The target is a DUF86 domain-containing protein from Candidatus Berkelbacteria.

Target sequence: MKKNDVIFLEDIIEAVEKIEKFCRGFNSRKFYNNDLIQSAVIRQFEILGEAINHLSSEIKEKHSGINWARAVSFRNILIHGYKEIDYQIVWKTVKTDLPTLKSQVKQILTK

Starting nanobody, numbered sequentially along the chain: DVQLVESGGGLVQPGGSLRLSCAASESDDNFYGMAWYRQGPGEQRELVAVILSRGTIIYADSVKGRFTISRDNAKNMVYLLMSNLRPEDTAVYYCNRYYDGPWGQGTQVTVSS

The two are predicted to dock like this:
């Protein structure tokens, strides 16, 4: 593991934890009706994707069981719906994909 | 260049508590963080808890809920509060930089009824 990978792995965990904090107490209806929280969540997806893009190829190959390409695609949610973001997909990603990613990244750090 | 000295180990009964201390000779590089490791008899050294440079804390599953890592940057100290100790927690405990550094002598923790 390269020295800078630790920084980017911590960035990933922090981004997921911020999203979890922002969404605490929310259901999908509240999320769809709160563009402040939506914007905050989208910003954290951008940070998350950038952190993954900065990870060394060495660590991504060592942990190929993690779907890094899918994790980066969280950032690209905006690109597919440039004029209109699909917040149902965002909410689903928050509830189903992010907890798994956080657990997998923590396992890298505890090796 | 940083020297790390572990202390606070001892003999304790099951269910007991201990607080381990890690003194650094100078302010450490917070770039990667600090960790506690342990090595039981005949075992490989294993990570117990880590506090990363920005304060992210991660525990090994075997100690989650029982151990608490903390740090006091003003004193250059890292602590491990161990609660509800079990015989399988018996080990020499080491603190170190998360991203490898020189190992100290460690501090022995023995949990025995």
């Amino acid at each position: 593991m390269k020295k800078n990978d630790v920084i980017f792995l911590e960035d990933i965990i922090e981004a997921v934890e911020k999203i979890e904090k922002f969404c605490r107490g929310f259901n999908s209806r509240k999320f769809y009706n709160n563009d402040l929280i939506q914007s905050a969540v989208i910003r954290q997806f951008e940070i998350l994707g950038e952190a993954i893009n900065h990870l060394s190829s060495e660590i991504k190959e060592k942990h190929s069981g993690i779907n890094w390409a899918r994790a980066v695609s969280f950032r690209n949610i905006l690109i597919h719906g440039y004029k209109e973001i699909d917040y149902q997909i965002v909410w689903k990603t928050v509830k189903t994909d992010l907890p798994t990613l956080k657990s997998q990244v923590k396992q890298i750090l505890t090796k | 260049d940083v020297q790390l000295v572990e202390s606070g180990g001892g003999l304790v009964q099951p269910g007991g508590s201990l607080r381990l201390s890690c003194a650094a000779s100078e302010s450490d590089d917070n770039f990667y963080g600090m960790a506690w490791y342990r090595q039981g008899p005949g075992e490989q050294r294993e990570l117990v808890a880590v506090i990363l440079s920005r304060g992210t804390i991660i525990y090994a599953d075997s100690v989650k809920g029982r151990f608490t890592i903390s740090r006091d940057n003003a004193k250059n100290m890292v602590y491990l509060l161990m609660s509800n100790l079990r015989p399988e927690d018996t080990a020499v405990y080491y603190c170190n930089r998360y991203y490898d550094g020189p190992w100290g002598q460690g501090t022995q923790v023995t949990v025995s009824s």

All structures here, and all verdicts on whether a mutation strengthens, weakens or preserves binding, are computed rather than measured.

What does L52N+R54H+Y99E do to the starting nanobody? It ranks far lower. In the parent, Leu52 rests against the target's Glu10 and Leu109, Arg54 forms salt bridges with its Asp11 and Glu14, and Tyr99 lies along its N-terminus. The mutant has no reliable pose, but a shorter, mostly neutral histidine would probably struggle to keep those bridges.

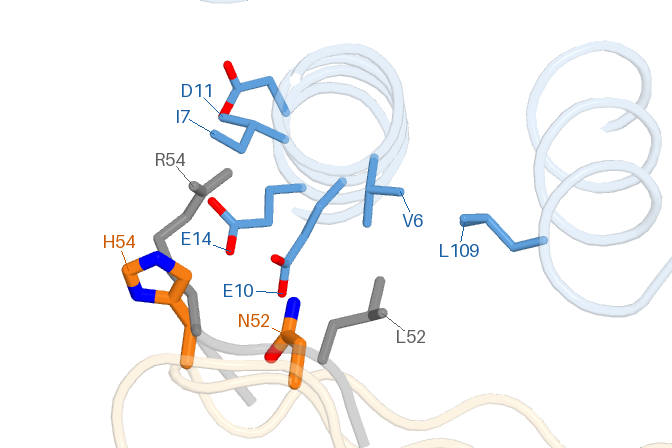
R54H and L52N are overlaid on the parent's pose near target Glu10, Asp11, Glu14 and Leu109, with old side chains gray, new ones orange and target residues blue. In every panel, a dashed line is a polar contact in that particular model; the text counts only contacts that most of the models share.

How does F31Y+Y98W+Y99L fare? The calculation strongly disfavors it. The binder's Phe31 has no steady contact to lose, whereas its Tyr98 sits against target Val6 and Leu109 and hydrogen-bonds to the Leu109 backbone. Tryptophan is bulkier and lacks the hydroxyl, which may be why no convincing complex emerges.

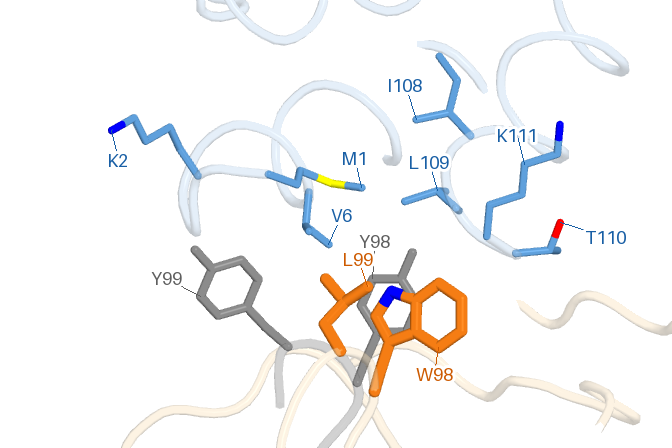
Y98W and Y99L appear with target Met1, Lys2, Val6 and Leu109.

What about the same tryptophan in L52V+Y98W? This mutant also underperforms badly in silico, and its placement is uncertain. Both original side chains touch target Leu109, so shrinking one and enlarging the other may spoil a shared fit, even though both stay hydrophobic.

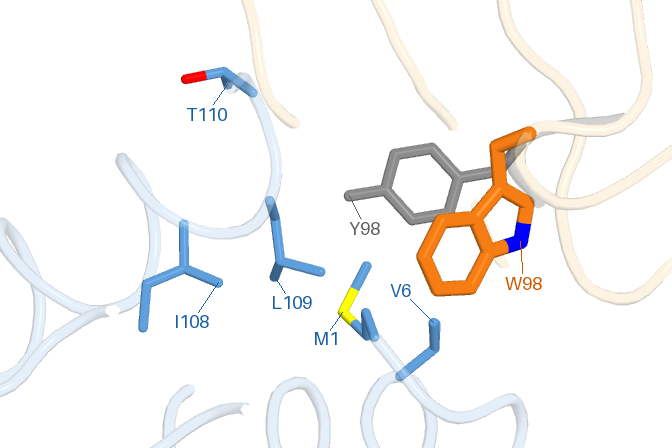
Y98W is overlaid on the parent's pose beside target Val6 and Leu109.

Where does G55S+T56A+Y98R land? It ranks far below the parent, with no dependable pose. The binder's Gly55 only grazes target Glu10, but its Thr56 hydrogen-bonds to that glutamate and leans on target Ile13. Alanine removes the threonine hydroxyl, while arginine at 98 would bring charge to a hydrophobic patch.

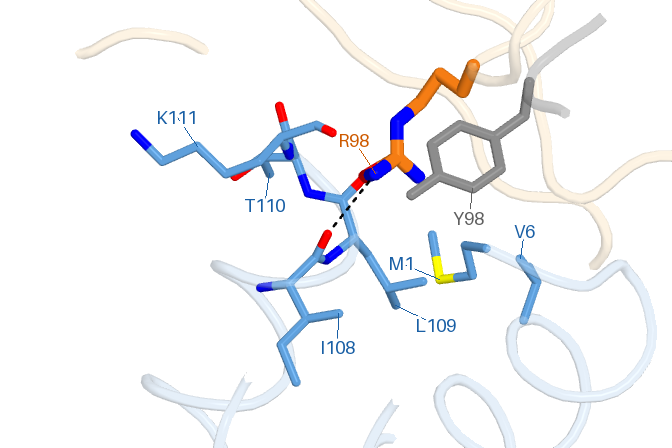
Y98R is shown with target Val6, Leu109 and Lys111.

How does the nanobody respond to Y32Q+Y98D+Y99A? The set is predicted to be very damaging. It strips out the rings that cover the target's Lys2, Lys3, Val6 and Leu109. The mutant cannot be placed reliably, and the loss cannot be pinned on any single tyrosine.

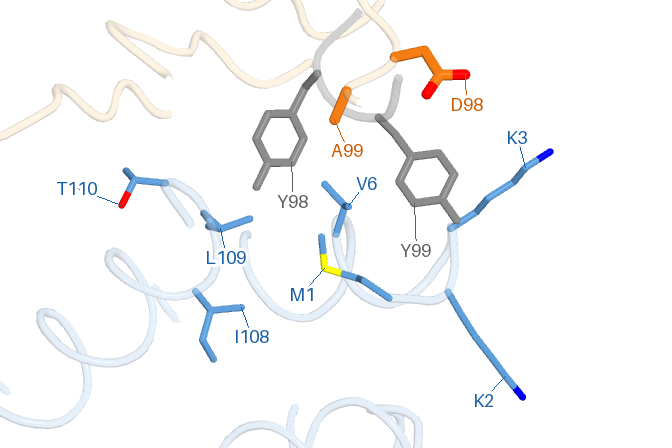
Y98D and Y99A are superposed on the parent near target Met1, Lys3, Val6 and Leu109.

What happens with F31N+S53R+Y98G? It is predicted to destabilize the complex severely. In the parent, little Ser53 hydrogen-bonds to target Glu10, at a spot where arginine may not fit. Glycine at 98 also leaves no side chain to meet target Val6 and Leu109. Without a trustworthy pose, both explanations are inferences.

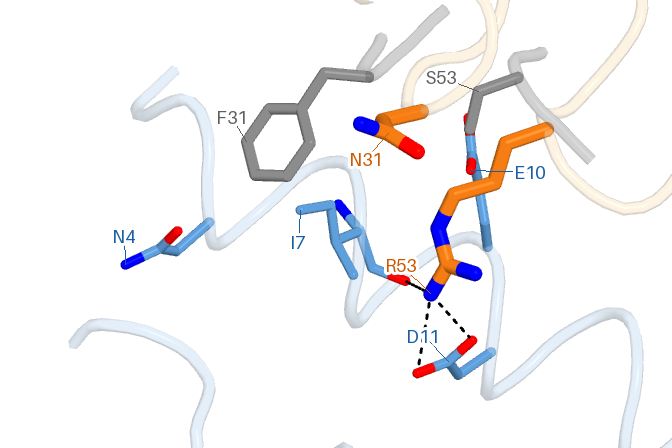
S53R and F31N appear near target Asn4, Ile7, Glu10 and Asp11.

Does T56H+I58E+Y98M help or hurt? It ranks much lower and finds no clear binding mode. The parent's Ile58 nestles against target Lys106, Leu109 and Thr110. Glutamate could in principle pair with the lysine, but would probably suit the leucine poorly, and the hydroxyls of binder Thr56 and Tyr98 disappear too.

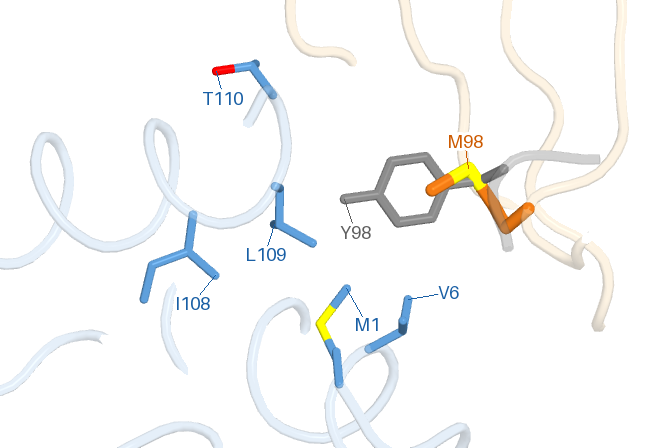
Y98M is laid over the parent's pose next to target Val6, Leu109 and Thr110.

What comes of F31L+L52K+I58P? It underperforms in silico, though less drastically than the earlier mutants. Its pose is unresolved, but both binder Leu52 and Ile58 normally contact target Leu109. Lysine would put a charge there, and proline may distort the nanobody's backbone.

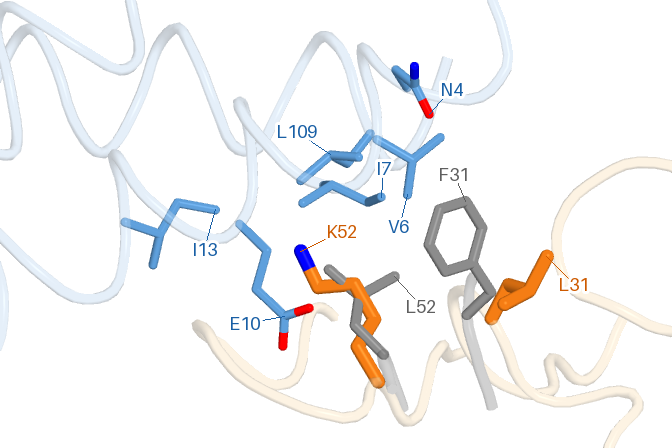
L52K and F31L are superposed on the parent near target Ile7, Glu10 and Leu109.

How is L52Q+Y99F judged? It is heavily disfavored by the calculation, which settles on no clear pose. Phenylalanine keeps the ring at 99 but lacks a hydroxyl to offer the target's Met1 backbone. Glutamine makes position 52 polar, plausibly a poor match for target Leu109.

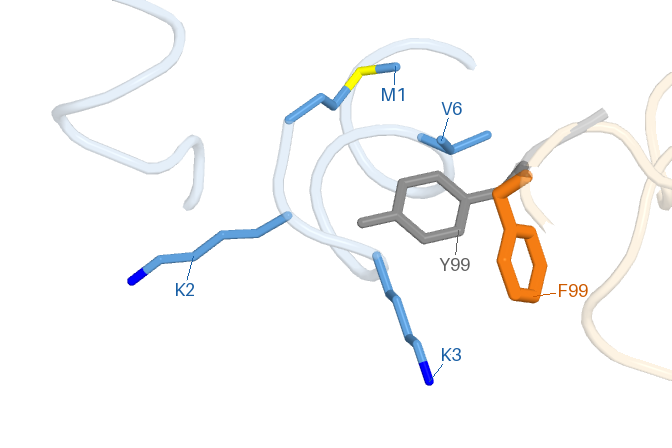
Y99F is overlaid on the parent's pose by target Met1, Lys2 and Lys3.

And S53F+T56R? This pair ranks lower, so the starting nanobody remains the parent. Its Ser53 and Thr56 both hydrogen-bond to target Glu10. Much larger side chains may crowd the glutamate out of this CDR2 loop, although the mutant's geometry is too uncertain to show it.

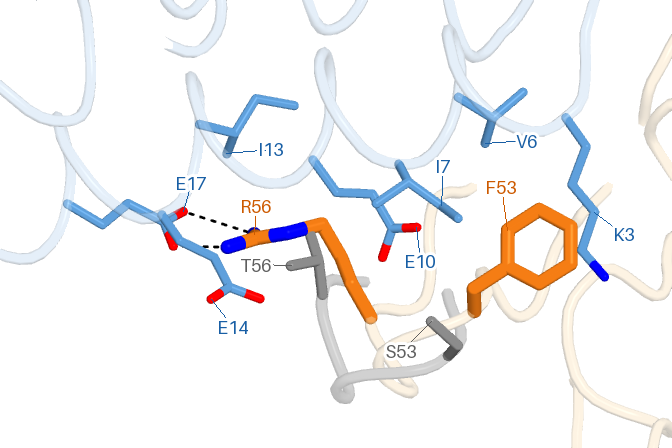
T56R and S53F are drawn with target Ile7, Glu10, Ile13 and Glu14.

What is the effect of F31S+R54K+I58L? It is predicted to stabilize the complex and becomes the new parent. Lys54 keeps arginine's salt bridges to target Asp11 and Glu14, along with the backbone hydrogen bond to Glu10. Leu58 covers target Lys106, Leu109 and Thr110 just as isoleucine does, and Ser31 brushes target Ile7. The chemistry is conserved, and such similar contacts do not explain the gain.

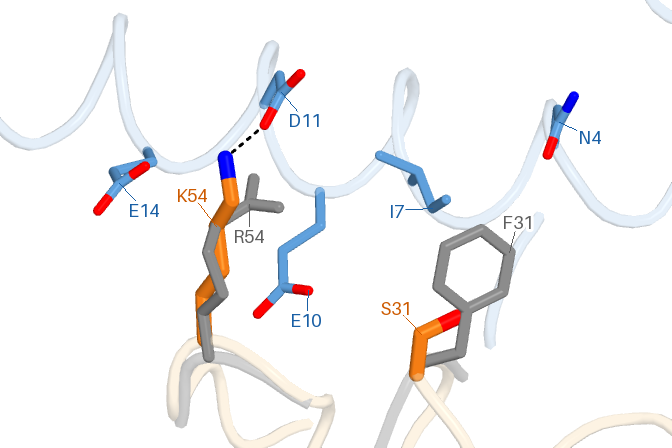
R54K and F31S appear with target Ile7, Glu10, Asp11 and Glu14.

How does this parent take L52F+G55L? The mutant ranks far lower and lacks a credible pose. The parent's Gly55 hydrogen-bonds to target Glu10 through its backbone, an arrangement leucine might disturb. Phenylalanine at 52 stays hydrophobic but may be too large for the space beside target Glu10 and Leu109.

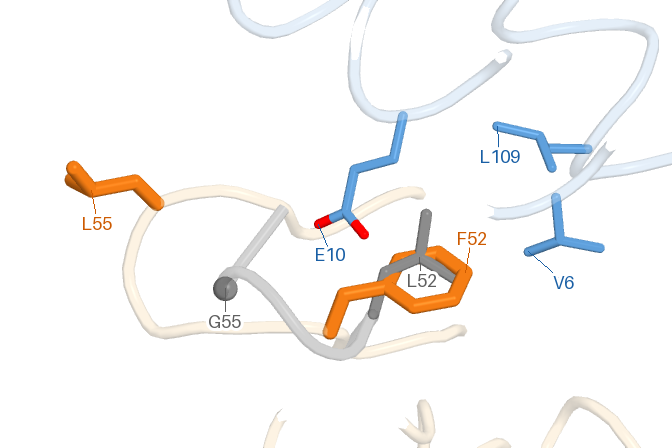
L52F and G55L are laid onto the parent's pose near target Val6, Glu10 and Leu109.

What follows from K54V+G55D+Y99K? The combination is predicted to be highly damaging. Valine cannot replace the binder lysine's salt bridges to target Asp11 and Glu14, and a lysine at 99 might be repelled by target Lys2 and Lys3. There is no reliable structure to tell these effects apart.

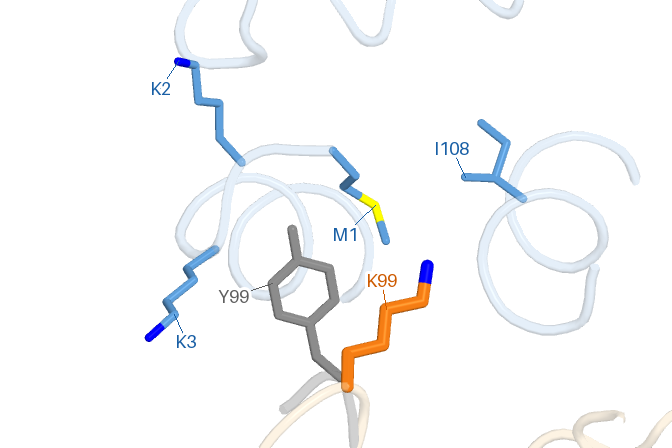
Y99K is superposed on the parent beside target Met1, Lys2 and Lys3.

Where does Y32Q+S53G+D100E rank? It comes out about level, so it is predicted to be tolerated but is not carried forward. Gln32 retains the tyrosine's contact with target Lys3 while losing Val6 and Ile7, and Glu100 drops the aspartate's salt bridge to Lys3. Gly53 hydrogen-bonds to target Glu10 through its backbone, suggesting that the serine hydroxyl is dispensable.

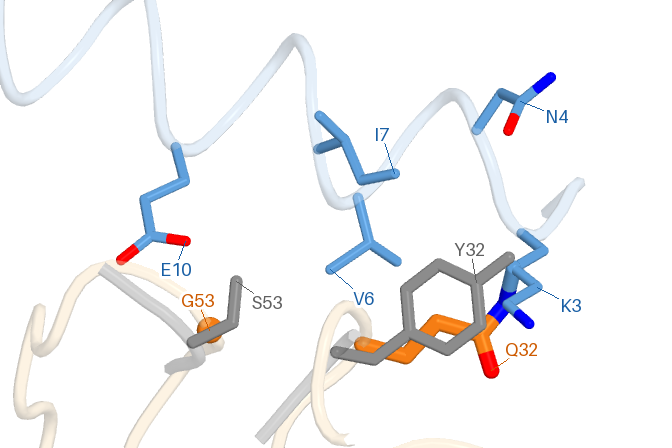
Y32Q and S53G are shown with target Lys3, Val6, Ile7 and Glu10.

What does Y32V+S53A do at two of those positions? It is favored by the calculation and takes over as parent. Val32 reaches target Lys3, Val6 and Ile7 as tyrosine does, so a compact hydrophobic group seems sufficient. Ala53 holds target Glu10 with a backbone hydrogen bond. Either mutation, or both, could supply the improvement.

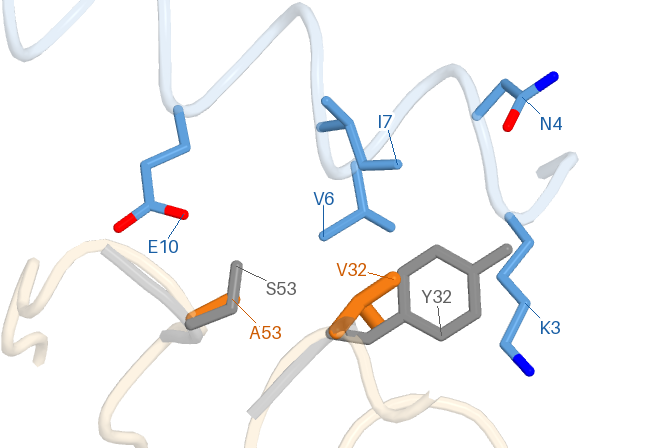
Y32V and S53A sit beside target Lys3, Val6, Ile7 and Glu10.

How does L52N+T56K+Y99L compare? It underperforms by a wide margin in silico, with no well-defined pose. Asparagine would weaken the hydrophobic contact with target Leu109. Lysine at 56 might look like a partner for target Glu10, but probably cannot reproduce threonine's close hydrogen bonding.

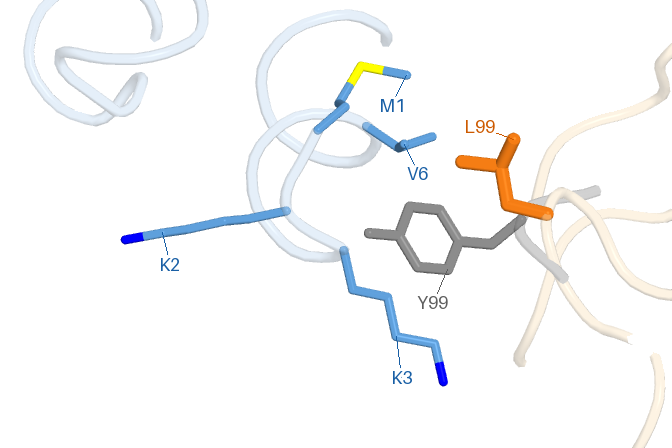
Y99L is overlaid on the parent's pose near target Met1, Lys2 and Lys3.

What is the verdict on Y59N+Y99Q? The pair is predicted to be advantageous, and both mutations are kept. Asn59, like the tyrosine it replaces, only skims target Thr110. Gln99 still rests on target Met1 but gives up the hydrogen bond to its backbone and the contact with target Lys2. These contacts leave the gain unexplained, though they suggest that position 99 needs no ring.

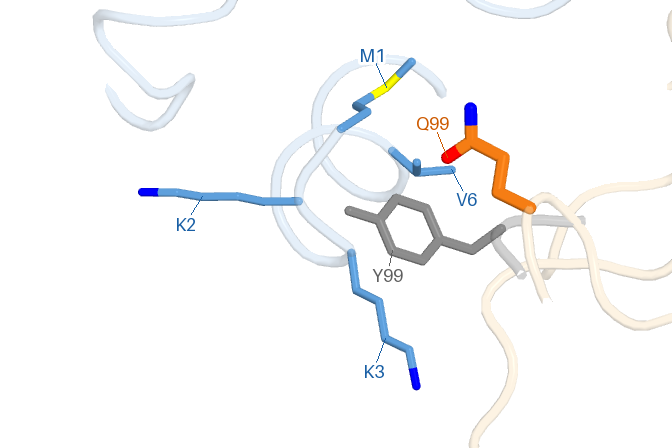
Y99Q is drawn with target Met1, Lys2, Lys3 and Val6.

How does L52F+Y98Q turn out? It is predicted to destabilize the complex greatly, and the parent stays. The mutant cannot be positioned with confidence. Once again, binder Leu52 and Tyr98 change together, probably disrupting their fit around target Leu109 and the hydrogen bond to its backbone.

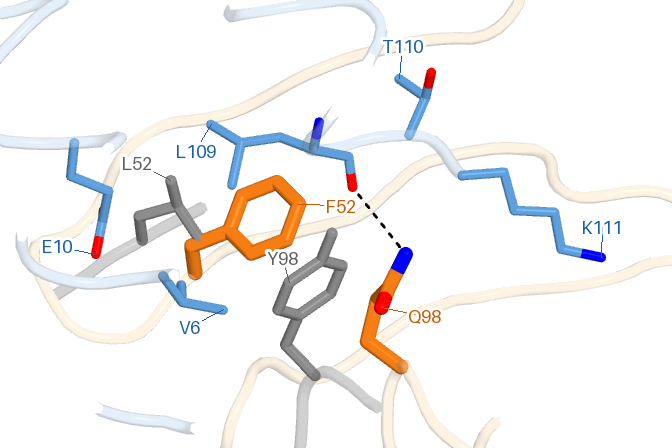
L52F and Y98Q appear with target Val6, Glu10 and Leu109.

What does G55D+I57K+D100E bring? It ranks higher and is adopted. Glu100 forms a salt bridge with target Lys3, where this parent's Asp100 has no steady contact. Asp55 loses glycine's backbone hydrogen bond and only grazes target Glu10, while position 57 has no lasting contact before or after. The bridge may contribute, but D100E is not tested alone and makes no such bridge in Y32Q+S53G+D100E.

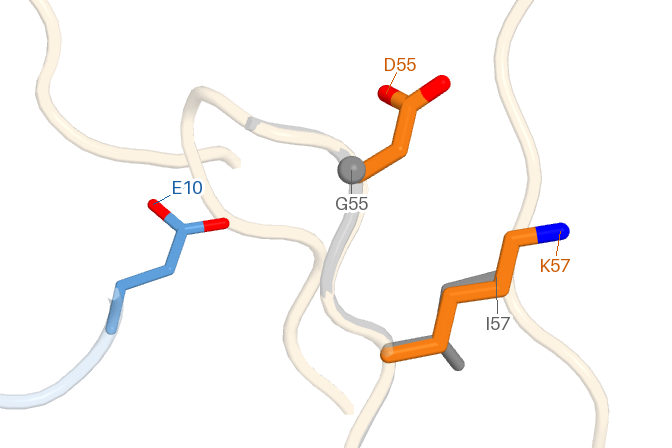
G55D and I57K are shown with target Glu10.

The best design overall is therefore F31S+Y32V+S53A+R54K+G55D+I57K+I58L+Y59N+Y99Q+D100E. It ranks far above the start, and its interface is confidently predicted.

Final sequence: DVQLVESGGGLVQPGGSLRLSCAASESDDNSVGMAWYRQGPGEQRELVAVILAKDTKLNADSVKGRFTISRDNAKNMVYLLMSNLRPEDTAVYYCNRYQEGPWGQGTQVTVSS

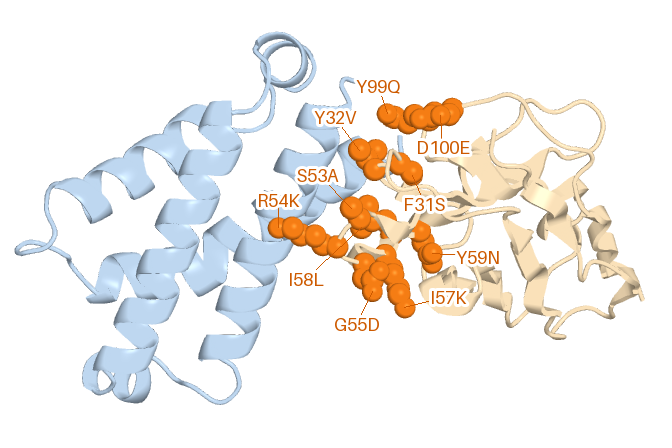
The whole final complex shows the target in pale blue, the binder in pale orange and the side chains that differ from the start as orange spheres.

So what does this target want from a binder? The predictions favor a CDR2 loop that gathers around target Glu10, offering backbone hydrogen bonds from binder positions 53, 54 and 56 as well as the Thr56 hydroxyl. Position 53 does best small, as alanine, and position 54 long and positive, to reach target Asp11 and Glu14.

They also favor a hydrophobic cluster around target Leu109, made of binder Leu52, leucine or isoleucine at 58, and Tyr98 with its hydrogen bond to the target backbone. Nearby, binder Leu47 meets target Thr110, and a compact Val32 covers target Lys3, Val6 and Ile7. Acidic residues complete the modelled interface, with binder Glu100 and Asp61 pairing with target Lys3 and Lys111, respectively. Binder positions 31, 55, 57, 59 and 99 can accept certain polar or charged replacements.

The calculations argue against replacing Leu52, Thr56 or Tyr98, adding bulk at 53, removing the positive charge at 54, or putting glutamate or proline at 58. Every mutant combines several mutations, so each of these preferences is inferred from the pattern of predictions.